Client: My target is the nucleoid-associated protein YbaB from Micromonospora: MADRAARARTLSTQVQALTGSATSPDRSVQVTVDSSGLLIDLRLDERIRQHPSAQTARHIMDTTRAAHADLLKRLTEATTETLGDSDPTGRAVIDSYQRRLGAQESRPDVQR
My starting nanobody, numbered sequentially along the chain, is: EVQLVESGGGLVQAGGSLRLSCVASGITIDDYLNAWYRQPPGNERDWVATIIGDFTFYADSVKGRFTVSRDNAKNTLYLQMNSLEPEDTATYYCWDYSEDIWGQGTLVTVSS

The predicted pose of the binder on its target:
Amino acid sequence: MADRAARARTLSTQVQALTGSATSPDRSVQVTVDSSGLLIDLRLDERIRQHPSAQTARHIMDTTRAAHADLLKRLTEATTETLGDSDPTGRAVIDSYQRRLGAQESRPDVQR
Amino acid sequence: EVQLVESGGGLVQAGGSLRLSCVASGITIDDYLNAWYRQPPGNERDWVATIIGDFTFYADSVKGRFTVSRDNAKNTLYLQMNSLEPEDTATYYCWDYSEDIWGQGTLVTVSS
């Protein structure tokens, strides 16, 4: 049984080191984001050359949102494991992750 | 024997700044999880800020104005509070996850 100090150290390491990643459904785009949500790796398969650039841009944006969702899931799991699913501190930290990562909406163009 | 002691509270005018300190004794504050909470008069204790490793998290109401930090050499957690508002009036508590202990609190009063 890990003590609280060991759990806190583990969470500290995870928050600093966890990444989120995703691959587009056609596997032409692969995105990795760091624990703060910043893009740290973007890989594009040569088959993107067969598509309009707007399609590739959309795939990149969609895959980045998926990478953020993956990161959010991993951080939420780690935080819940350490602090529990009903702890006020854990809840607040998870909500902060959600605001930072999940609220990066791909806003439709509302200009008219 | 194991305790957290907050200091640095007081009376300050709106727009002012204070730095709160939380000194740990009988334990070591290092890469572990620590937080600041506050309890406004007549209200429940609210989360203010959390530090996990090198990452910091803030309640929306204080983001951009407050900064949490840790000095491991002095075994001290800090809360730098800038641009204080009357709504920041509260007793401020530090919390250590590893020992699940709270300090006694330090009163901050922000006058208009």
């Amino acid at each position: 049984m890990a003590d609280r100090a060991a759990r806190a150290r583990t969470l500290s390491t995870q928050v600093q080191a966890l990444t989120g990643s995703a691959t587009s459904p056609d596997r032409s785009v692969q995105v990795t984001v760091d624990s703060s949500g910043l893009l740290i790796d973007l890989r594009l398969d040569e088959r993107i050359r067969q598509h309009p650039s707007a399609q590739t841009a959309r795939h990149i944006m969609d895959t980045t949102r998926a990478a953020h969702a993956d990161l959010l899931k991993r951080l939420t799991e780690a935080t819940t494991e350490t602090l529990g699913d009903s702890d006020p501190t854990g809840r607040a930290v998870i909500d902060s992750y959600q605001r930072r990562l999940g609220a990066q909406e791909s806003r439709p163009d509302v200009q008219r | 024997e194991v305790q957290l002691v907050e200091s640095g509270g007081g009376l300050v005018q709106a727009g002012g700044s204070l730095r709160l300190s939380c000194v740990a004794s009988g334990i070591t504050i290092d890469d572990y999880l620590n937080a600041w909470y506050r309890q406004p008069p007549g209200n429940e204790r609210d989360w203010v800020a959390t530090i996990i490793g090198d990452f910091t998290f803030y309640a929306d109401s204080v983001k951009g104005r407050f900064t949490v930090s840790r000095d491991n050499a002095k075994n001290t957690l800090y809360l730098q509070m800038n641009s204080l508002e009357p709504e920041d009036t509260a007793t401020y508590y530090c919390w250590d996850y590893s020992e699940d202990i709270w300090g006694q609190g330090t009163l901050v009063t922000v006058s208009s």
How does it sit?

Consultant: All structures and binding outcomes here are computer predictions, not measurements. The nanobody lies across the target's helices. Its CDR1 meets Ala8, Arg9 and Leu83, CDR2 runs from Leu11 to Gln16 and over to Arg100, and CDR3 reaches Arg4, Thr82 and their neighbours. Framework residues meet the target's Thr89, Ala92 and Arg99.

Client: Explain what the binder edits Asp30Gly, Tyr32Ile and Phe55Asn together do to binding.

Consultant: They greatly enhance predicted binding, making this the running best. In CDR1, position 30 has no lasting contact either way, while Ile32 keeps the target's Ala8 but loses Arg9. In CDR2, Asn55 keeps the target's Val15 but loses Gln16. These exposed sites may not need aromatic rings, though no edit can be credited alone.

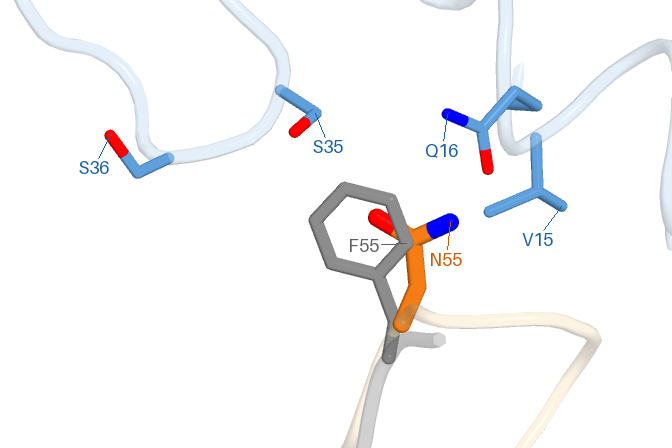
Phe55Asn near target Val15 and Gln16, with the old side chain gray, the new one orange and target residues blue. These views use one predicted model apiece and draw its polar contacts as dashes; only those that persist from model to model count as bonds in the text.

Client: If you tried Ile32Gln next, what would you anticipate?

Consultant: A predicted improvement, which is carried forward. Ile32 rests against the target's Ala8, whereas Gln32 only grazes it, so the contacts don't explain the gain. A long polar side chain may suit the nearby target Arg9 and Ser12.

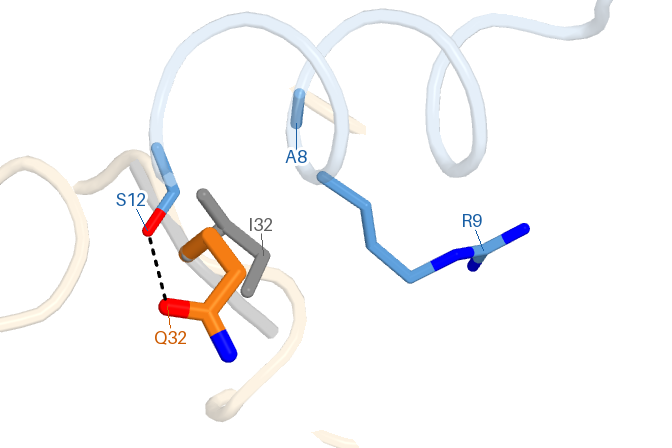
Ile32Gln beside target Ala8, Arg9 and Ser12.

Client: What do Thr56Lys and Tyr97Leu do to affinity?

Consultant: They lower predicted affinity sharply, leaving no reliable pose. In the running best, CDR2's Thr56 hydrogen-bonds through its backbone to the target's Arg100. CDR3's Tyr97 nestles among the target's Arg4, Ala8, Thr82 and Leu83, hydrogen-bonding to Arg4, Arg7 and Thr82. Leucine lacks its ring and hydroxyl, and lysine may repel Arg100.

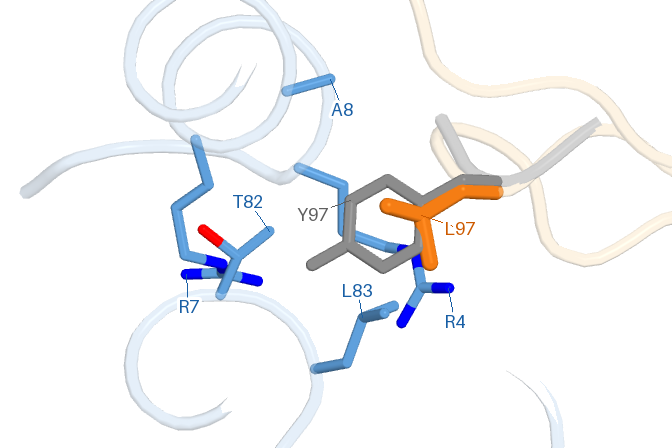
Tyr97Leu laid onto the earlier pose, with target Arg4, Arg7, Ala8, Thr82 and Leu83.

Client: Good or bad for binding: Phe57Tyr with Tyr97Glu?

Consultant: Very bad, by prediction, and the binder cannot be placed with confidence. Its Phe57, in CDR2, ordinarily lies against the target's Val93 and the target's own Tyr97. Both edits add polarity at largely hydrophobic contacts, so either could be responsible.

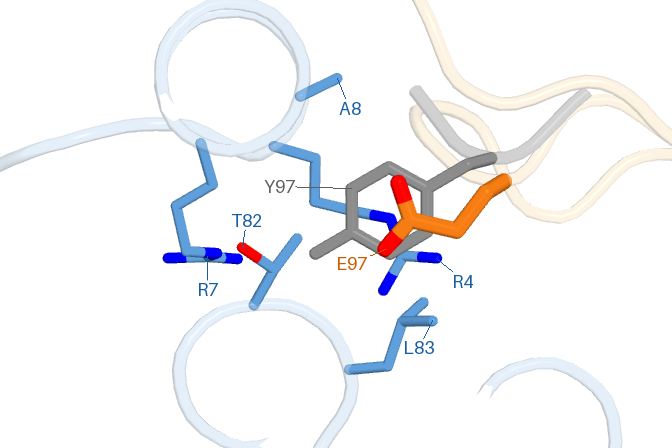
Tyr97Glu laid onto the earlier pose, with target Arg4, Arg7, Ala8, Thr82 and Leu83.

Client: Is the Leu33Gly, Thr56Glu, Asp100Gly variant a poorer binder than the running best?

Consultant: Yes, it is predicted to be far poorer, with no dependable pose. The glycines remove side chains that touch the target: CDR1's Leu33 at Leu83 and CDR3's Asp100 at Arg4. They may also loosen the loops. Glu56's share is unclear.

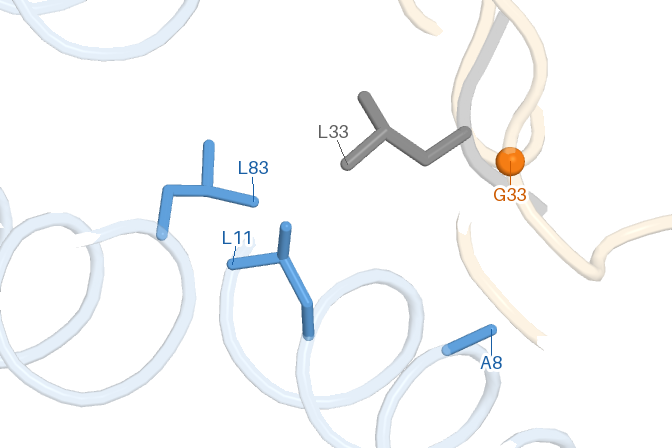
Leu33Gly with target Ala8, Leu11 and Leu83.

Client: Explain what Ser98Ala does to binding.

Consultant: It impairs predicted binding. Both side chains at this CDR3 position touch the target's Ala5, so the contacts don't account for the decline.

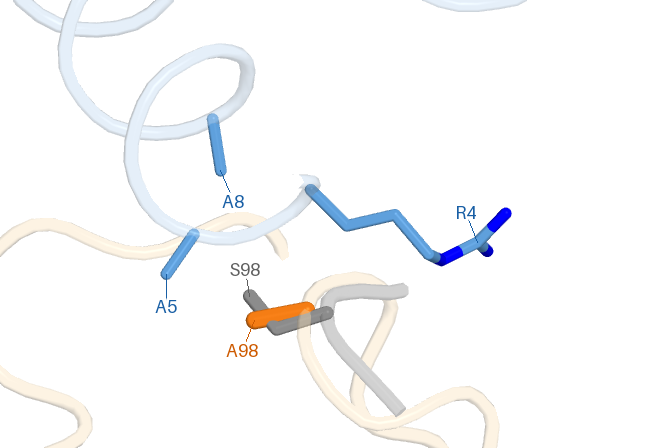
Ser98Ala near target Arg4, Ala5 and Ala8.

Client: What would you anticipate from Asp31Asn with Thr50Ile?

Consultant: A large predicted decline. CDR1's position 31 skims the target's Ala8 and Arg9 either way. In CDR2, Ile50 keeps the target's Val93 and adds Thr89, while the binder's Ile52 gains Val93 and Phe57 gains Ser96. Extra contact doesn't ensure a better fit: isoleucine may crowd the interface, or losing a negative charge near Arg9 may hurt.

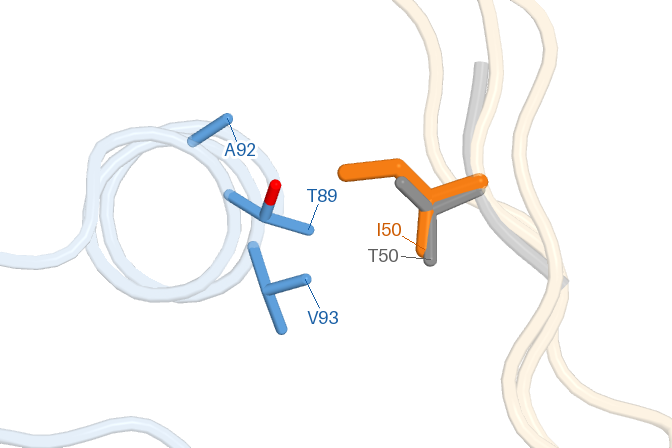
Thr50Ile with target Thr89, Ala92 and Val93.

Client: How do Tyr97Glu and Asp100Leu affect affinity?

Consultant: They lower predicted affinity, and the binder adopts a different pose. Glu97 leaves the tyrosine's niche to touch the target's Ser96 and form a salt bridge with Arg100. Leu100 trades the target's Arg4 for Ser12 and Val93. The new arrangement apparently fails to repay what is lost.

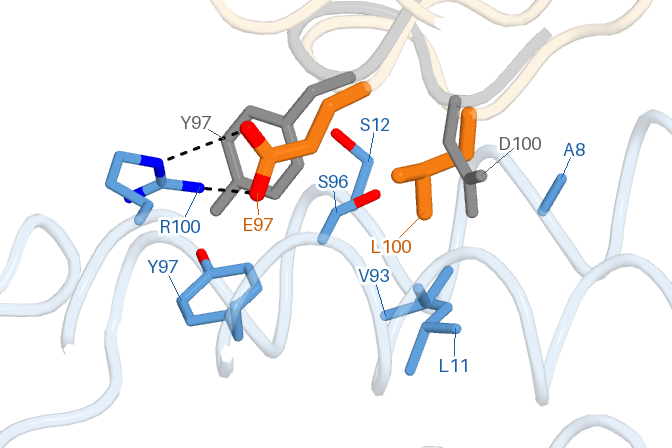
Tyr97Glu and Asp100Leu, with the old binder laid onto the new pose, near target Ser12, Val93, Ser96 and Arg100.

Client: Is Phe57Tyr alone good or bad for binding?

Consultant: Very bad, the predictions say. The ring keeps the target's Val93 but loses the target's Tyr97, and a new hydrogen bond from the binder's Asp54 to Gln16 doesn't compensate. Only a hydroxyl is added, which suggests this hydrophobic site has no room or partner for it.

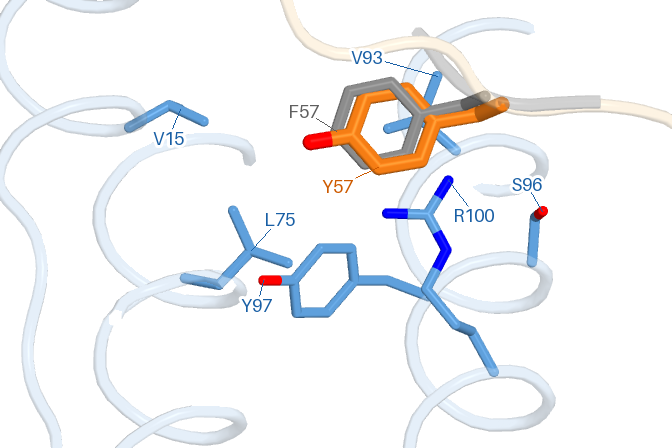
Phe57Tyr among target Val15, Leu75, Val93, Ser96, Tyr97 and Arg100.

Client: Is the Asp31Asn, Thr56Asp, Ser98Arg variant poorer than the running best?

Consultant: Yes, its expected binding is much poorer. Asn31 drifts from the target's Ala8 and Arg9, and Asp56 loses the bond to Arg100. Arg98 keeps the target's Ala5 and adds a backbone hydrogen bond to Arg4. The binder's Gly53 and Asp54 gain bonds to Ser12 and Gln16, but its Trp47 and Trp95 lose Ser96 and Thr89. That suggests a shifted fit, with no single culprit.

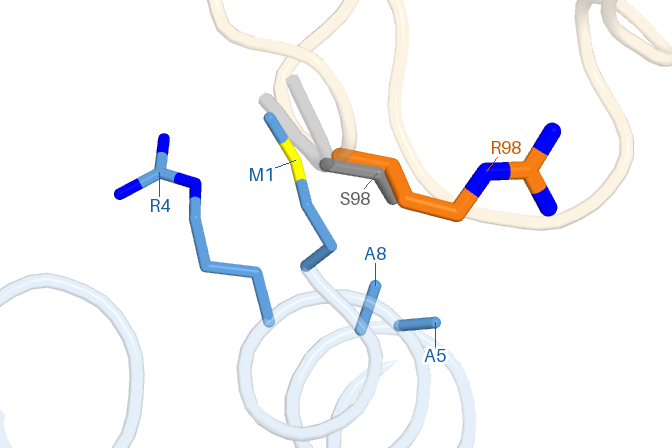
Ser98Arg near target Met1, Arg4, Ala5 and Ala8.

Client: Explain the effect of Gln32Asn on binding.

Consultant: It impairs modelled binding. Both amides merely brush the target's Ala8, though the binder's Trp47 loses its contact with Ser96. Glutamine's extra reach may matter, but the local contacts don't show how.

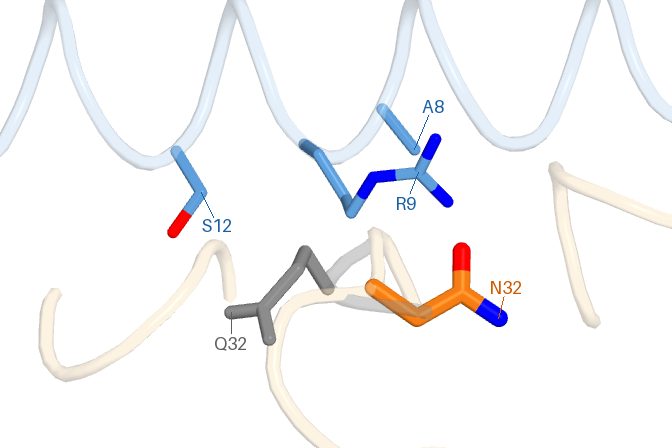
Gln32Asn beside target Ala8, Arg9 and Ser12.

Client: If you tried Phe57Leu with Asp100Ile, what would you anticipate?

Consultant: A steep predicted decline, with no trustworthy pose. Leucine may cover the target's Val93 and Tyr97 less well than a flat ring, and isoleucine removes a negative charge beside the target's Arg4. Their effects can't be separated.

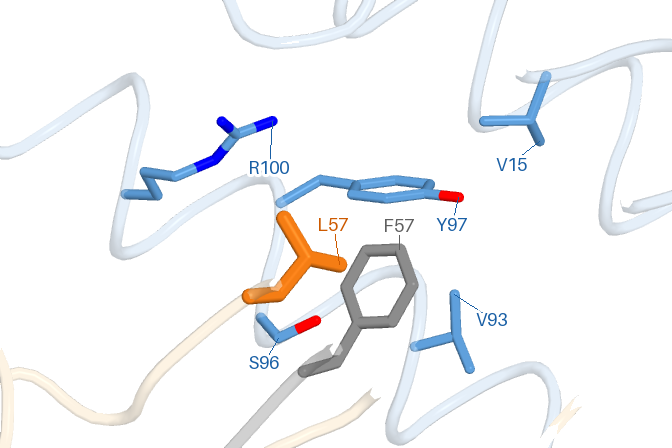
Phe57Leu with target Val15, Val93, Ser96, Tyr97 and Arg100.

Client: What does Tyr97Leu alone do to affinity?

Consultant: It lowers predicted affinity drastically, and the placement becomes uncertain. This edit therefore suffices for the kind of loss seen alongside Thr56Lys. Hydrophobicity alone seems inadequate here, since leucine can neither span the target's Arg4 to Leu83 niche as tyrosine does nor hydrogen-bond through its side chain.

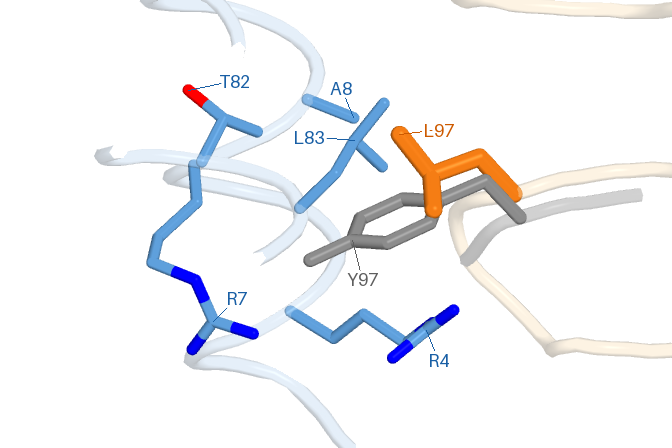
Tyr97Leu laid onto the earlier pose, among target Arg4, Arg7, Ala8, Thr82 and Leu83.

Client: Good or bad for binding: Ser98Pro with Glu99Leu?

Consultant: Good, by prediction, and both edits join the running best. Pro98 keeps the contact with the target's Ala5, while Leu99 reaches the target's Met1, where glutamate has no lasting partner. Proline may stiffen CDR3 and leucine may add hydrophobic contact, but neither is tested alone.

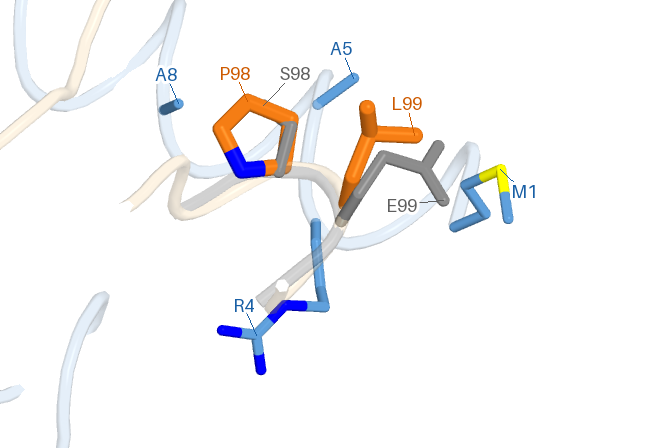
Ser98Pro and Glu99Leu near target Met1, Arg4, Ala5 and Ala8.

Client: Is the Tyr97Trp variant a poorer binder than this running best?

Consultant: Yes, far poorer in the predictions. Tryptophan occupies the same niche and touches the target's Arg7, but loses the hydrogen bonds to Arg4 and Thr82's backbone. The binder's Pro98 picks up Arg4 and Asp54 bonds to Gln16. However, its Asp100 loses Arg4, Thr50 loses Thr89, and Tyr37 loses its bond to Thr89's backbone. The larger ring seems to unsettle its neighbours.

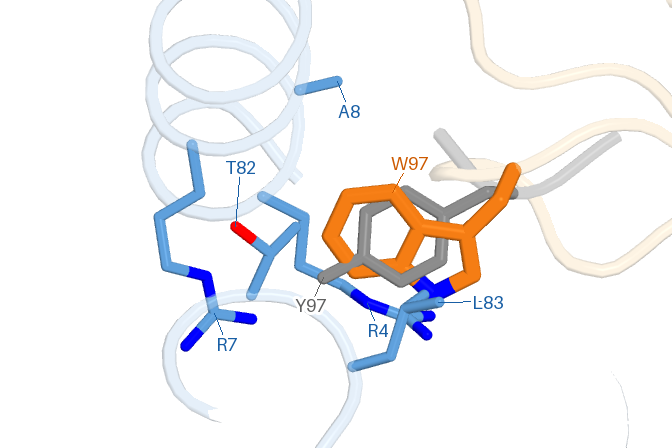
Tyr97Trp among target Arg4, Arg7, Ala8, Thr82 and Leu83.

Client: Explain what Trp95Leu does to binding.

Consultant: It severely impairs predicted binding, and no convincing pose emerges. Trp95, at the base of CDR3, lies against the target's Thr89. The smaller leucine may leave a gap there or support the loop less well.

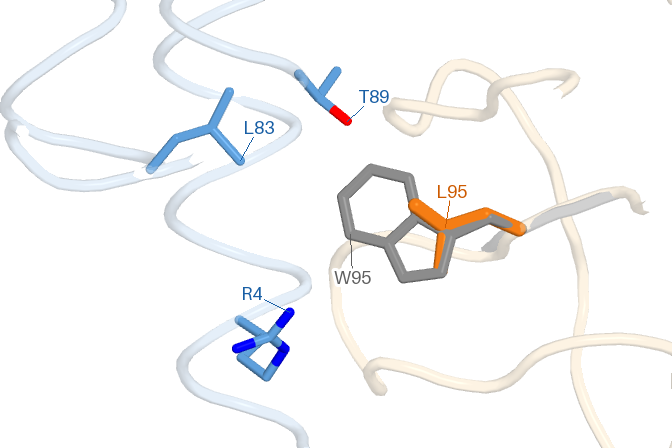
Trp95Leu laid onto the earlier pose, with target Arg4, Leu83 and Thr89.

Client: What would you anticipate from Gln32Phe, Leu33Ile and Asp100Trp?

Consultant: A large predicted decline, with the pose left unresolved. In the current running best, Gln32 meets the target's Ala8 and Arg9 and hydrogen-bonds to Ser12, Leu33 touches Leu83, and Asp100 forms a salt bridge with Arg4. The aromatic replacements can't reproduce those polar interactions, and isoleucine branches differently from leucine. Any of them could contribute.

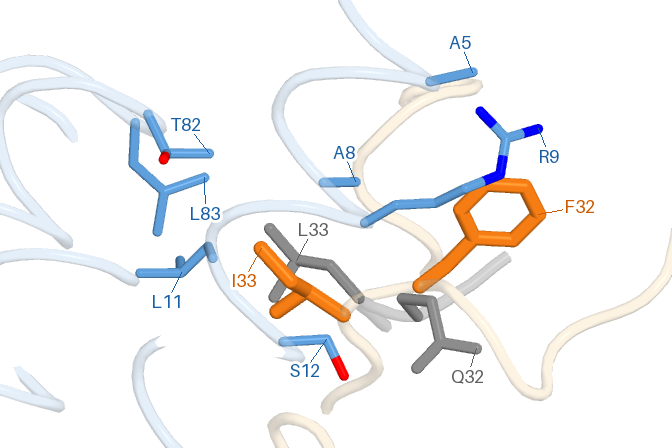
Leu33Ile and Gln32Phe near target Ala8, Arg9, Ser12 and Leu83.

Client: Which design is best overall?

Consultant: The one carrying Asp30Gly, Tyr32Gln, Phe55Asn, Ser98Pro and Glu99Leu. Its predicted binding far exceeds the start's, and its interface is confidently modelled.
Its sequence is: EVQLVESGGGLVQAGGSLRLSCVASGITIGDQLNAWYRQPPGNERDWVATIIGDNTFYADSVKGRFTVSRDNAKNTLYLQMNSLEPEDTATYYCWDYPLDIWGQGTLVTVSS

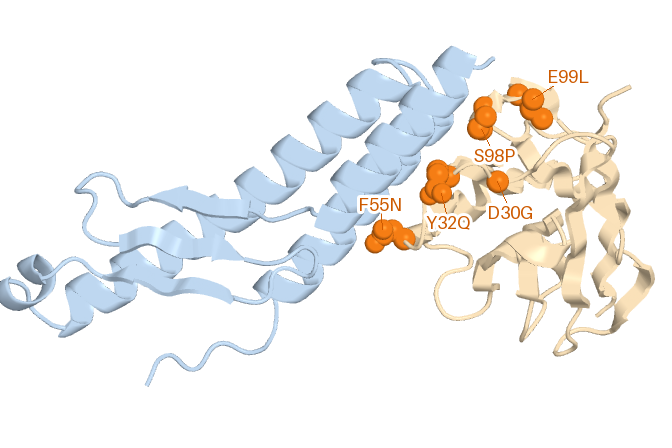
The final complex, with the target pale blue, the binder pale orange and side chains that differ from the start as orange spheres.

Client: So what does this target want from a binder?

Consultant: The predictions favor tyrosine at binder position 97, combining ring contact and hydrogen bonding around the target's Arg4, Thr82 and Leu83. They also favor Phe57 against the target's Val93 and Tyr97, and Trp95 against its Thr89. Single edits support each of these.

At the edge, they favor a long polar Gln32 near the target's Ser12. Gly30 and Asn55, the latter bonding to the target's Gln16, are supported only as part of a group, as are Pro98 and Leu99 by the target's Ala5 and Met1.

The binder's Leu33, Thr50, Thr56 and Asp100 look worth keeping, though they change only alongside other edits. Its framework Tyr37, Trp47 and Asp60 hold the target's Thr89, Ala92 and Arg99, but go untested.

The predictions argue against leucine, glutamate or tryptophan at binder position 97, a hydroxyl on ring 57, leucine at 95, asparagine at 32 and alanine at 98. Added contacts seem to count for little when the central fit is disturbed.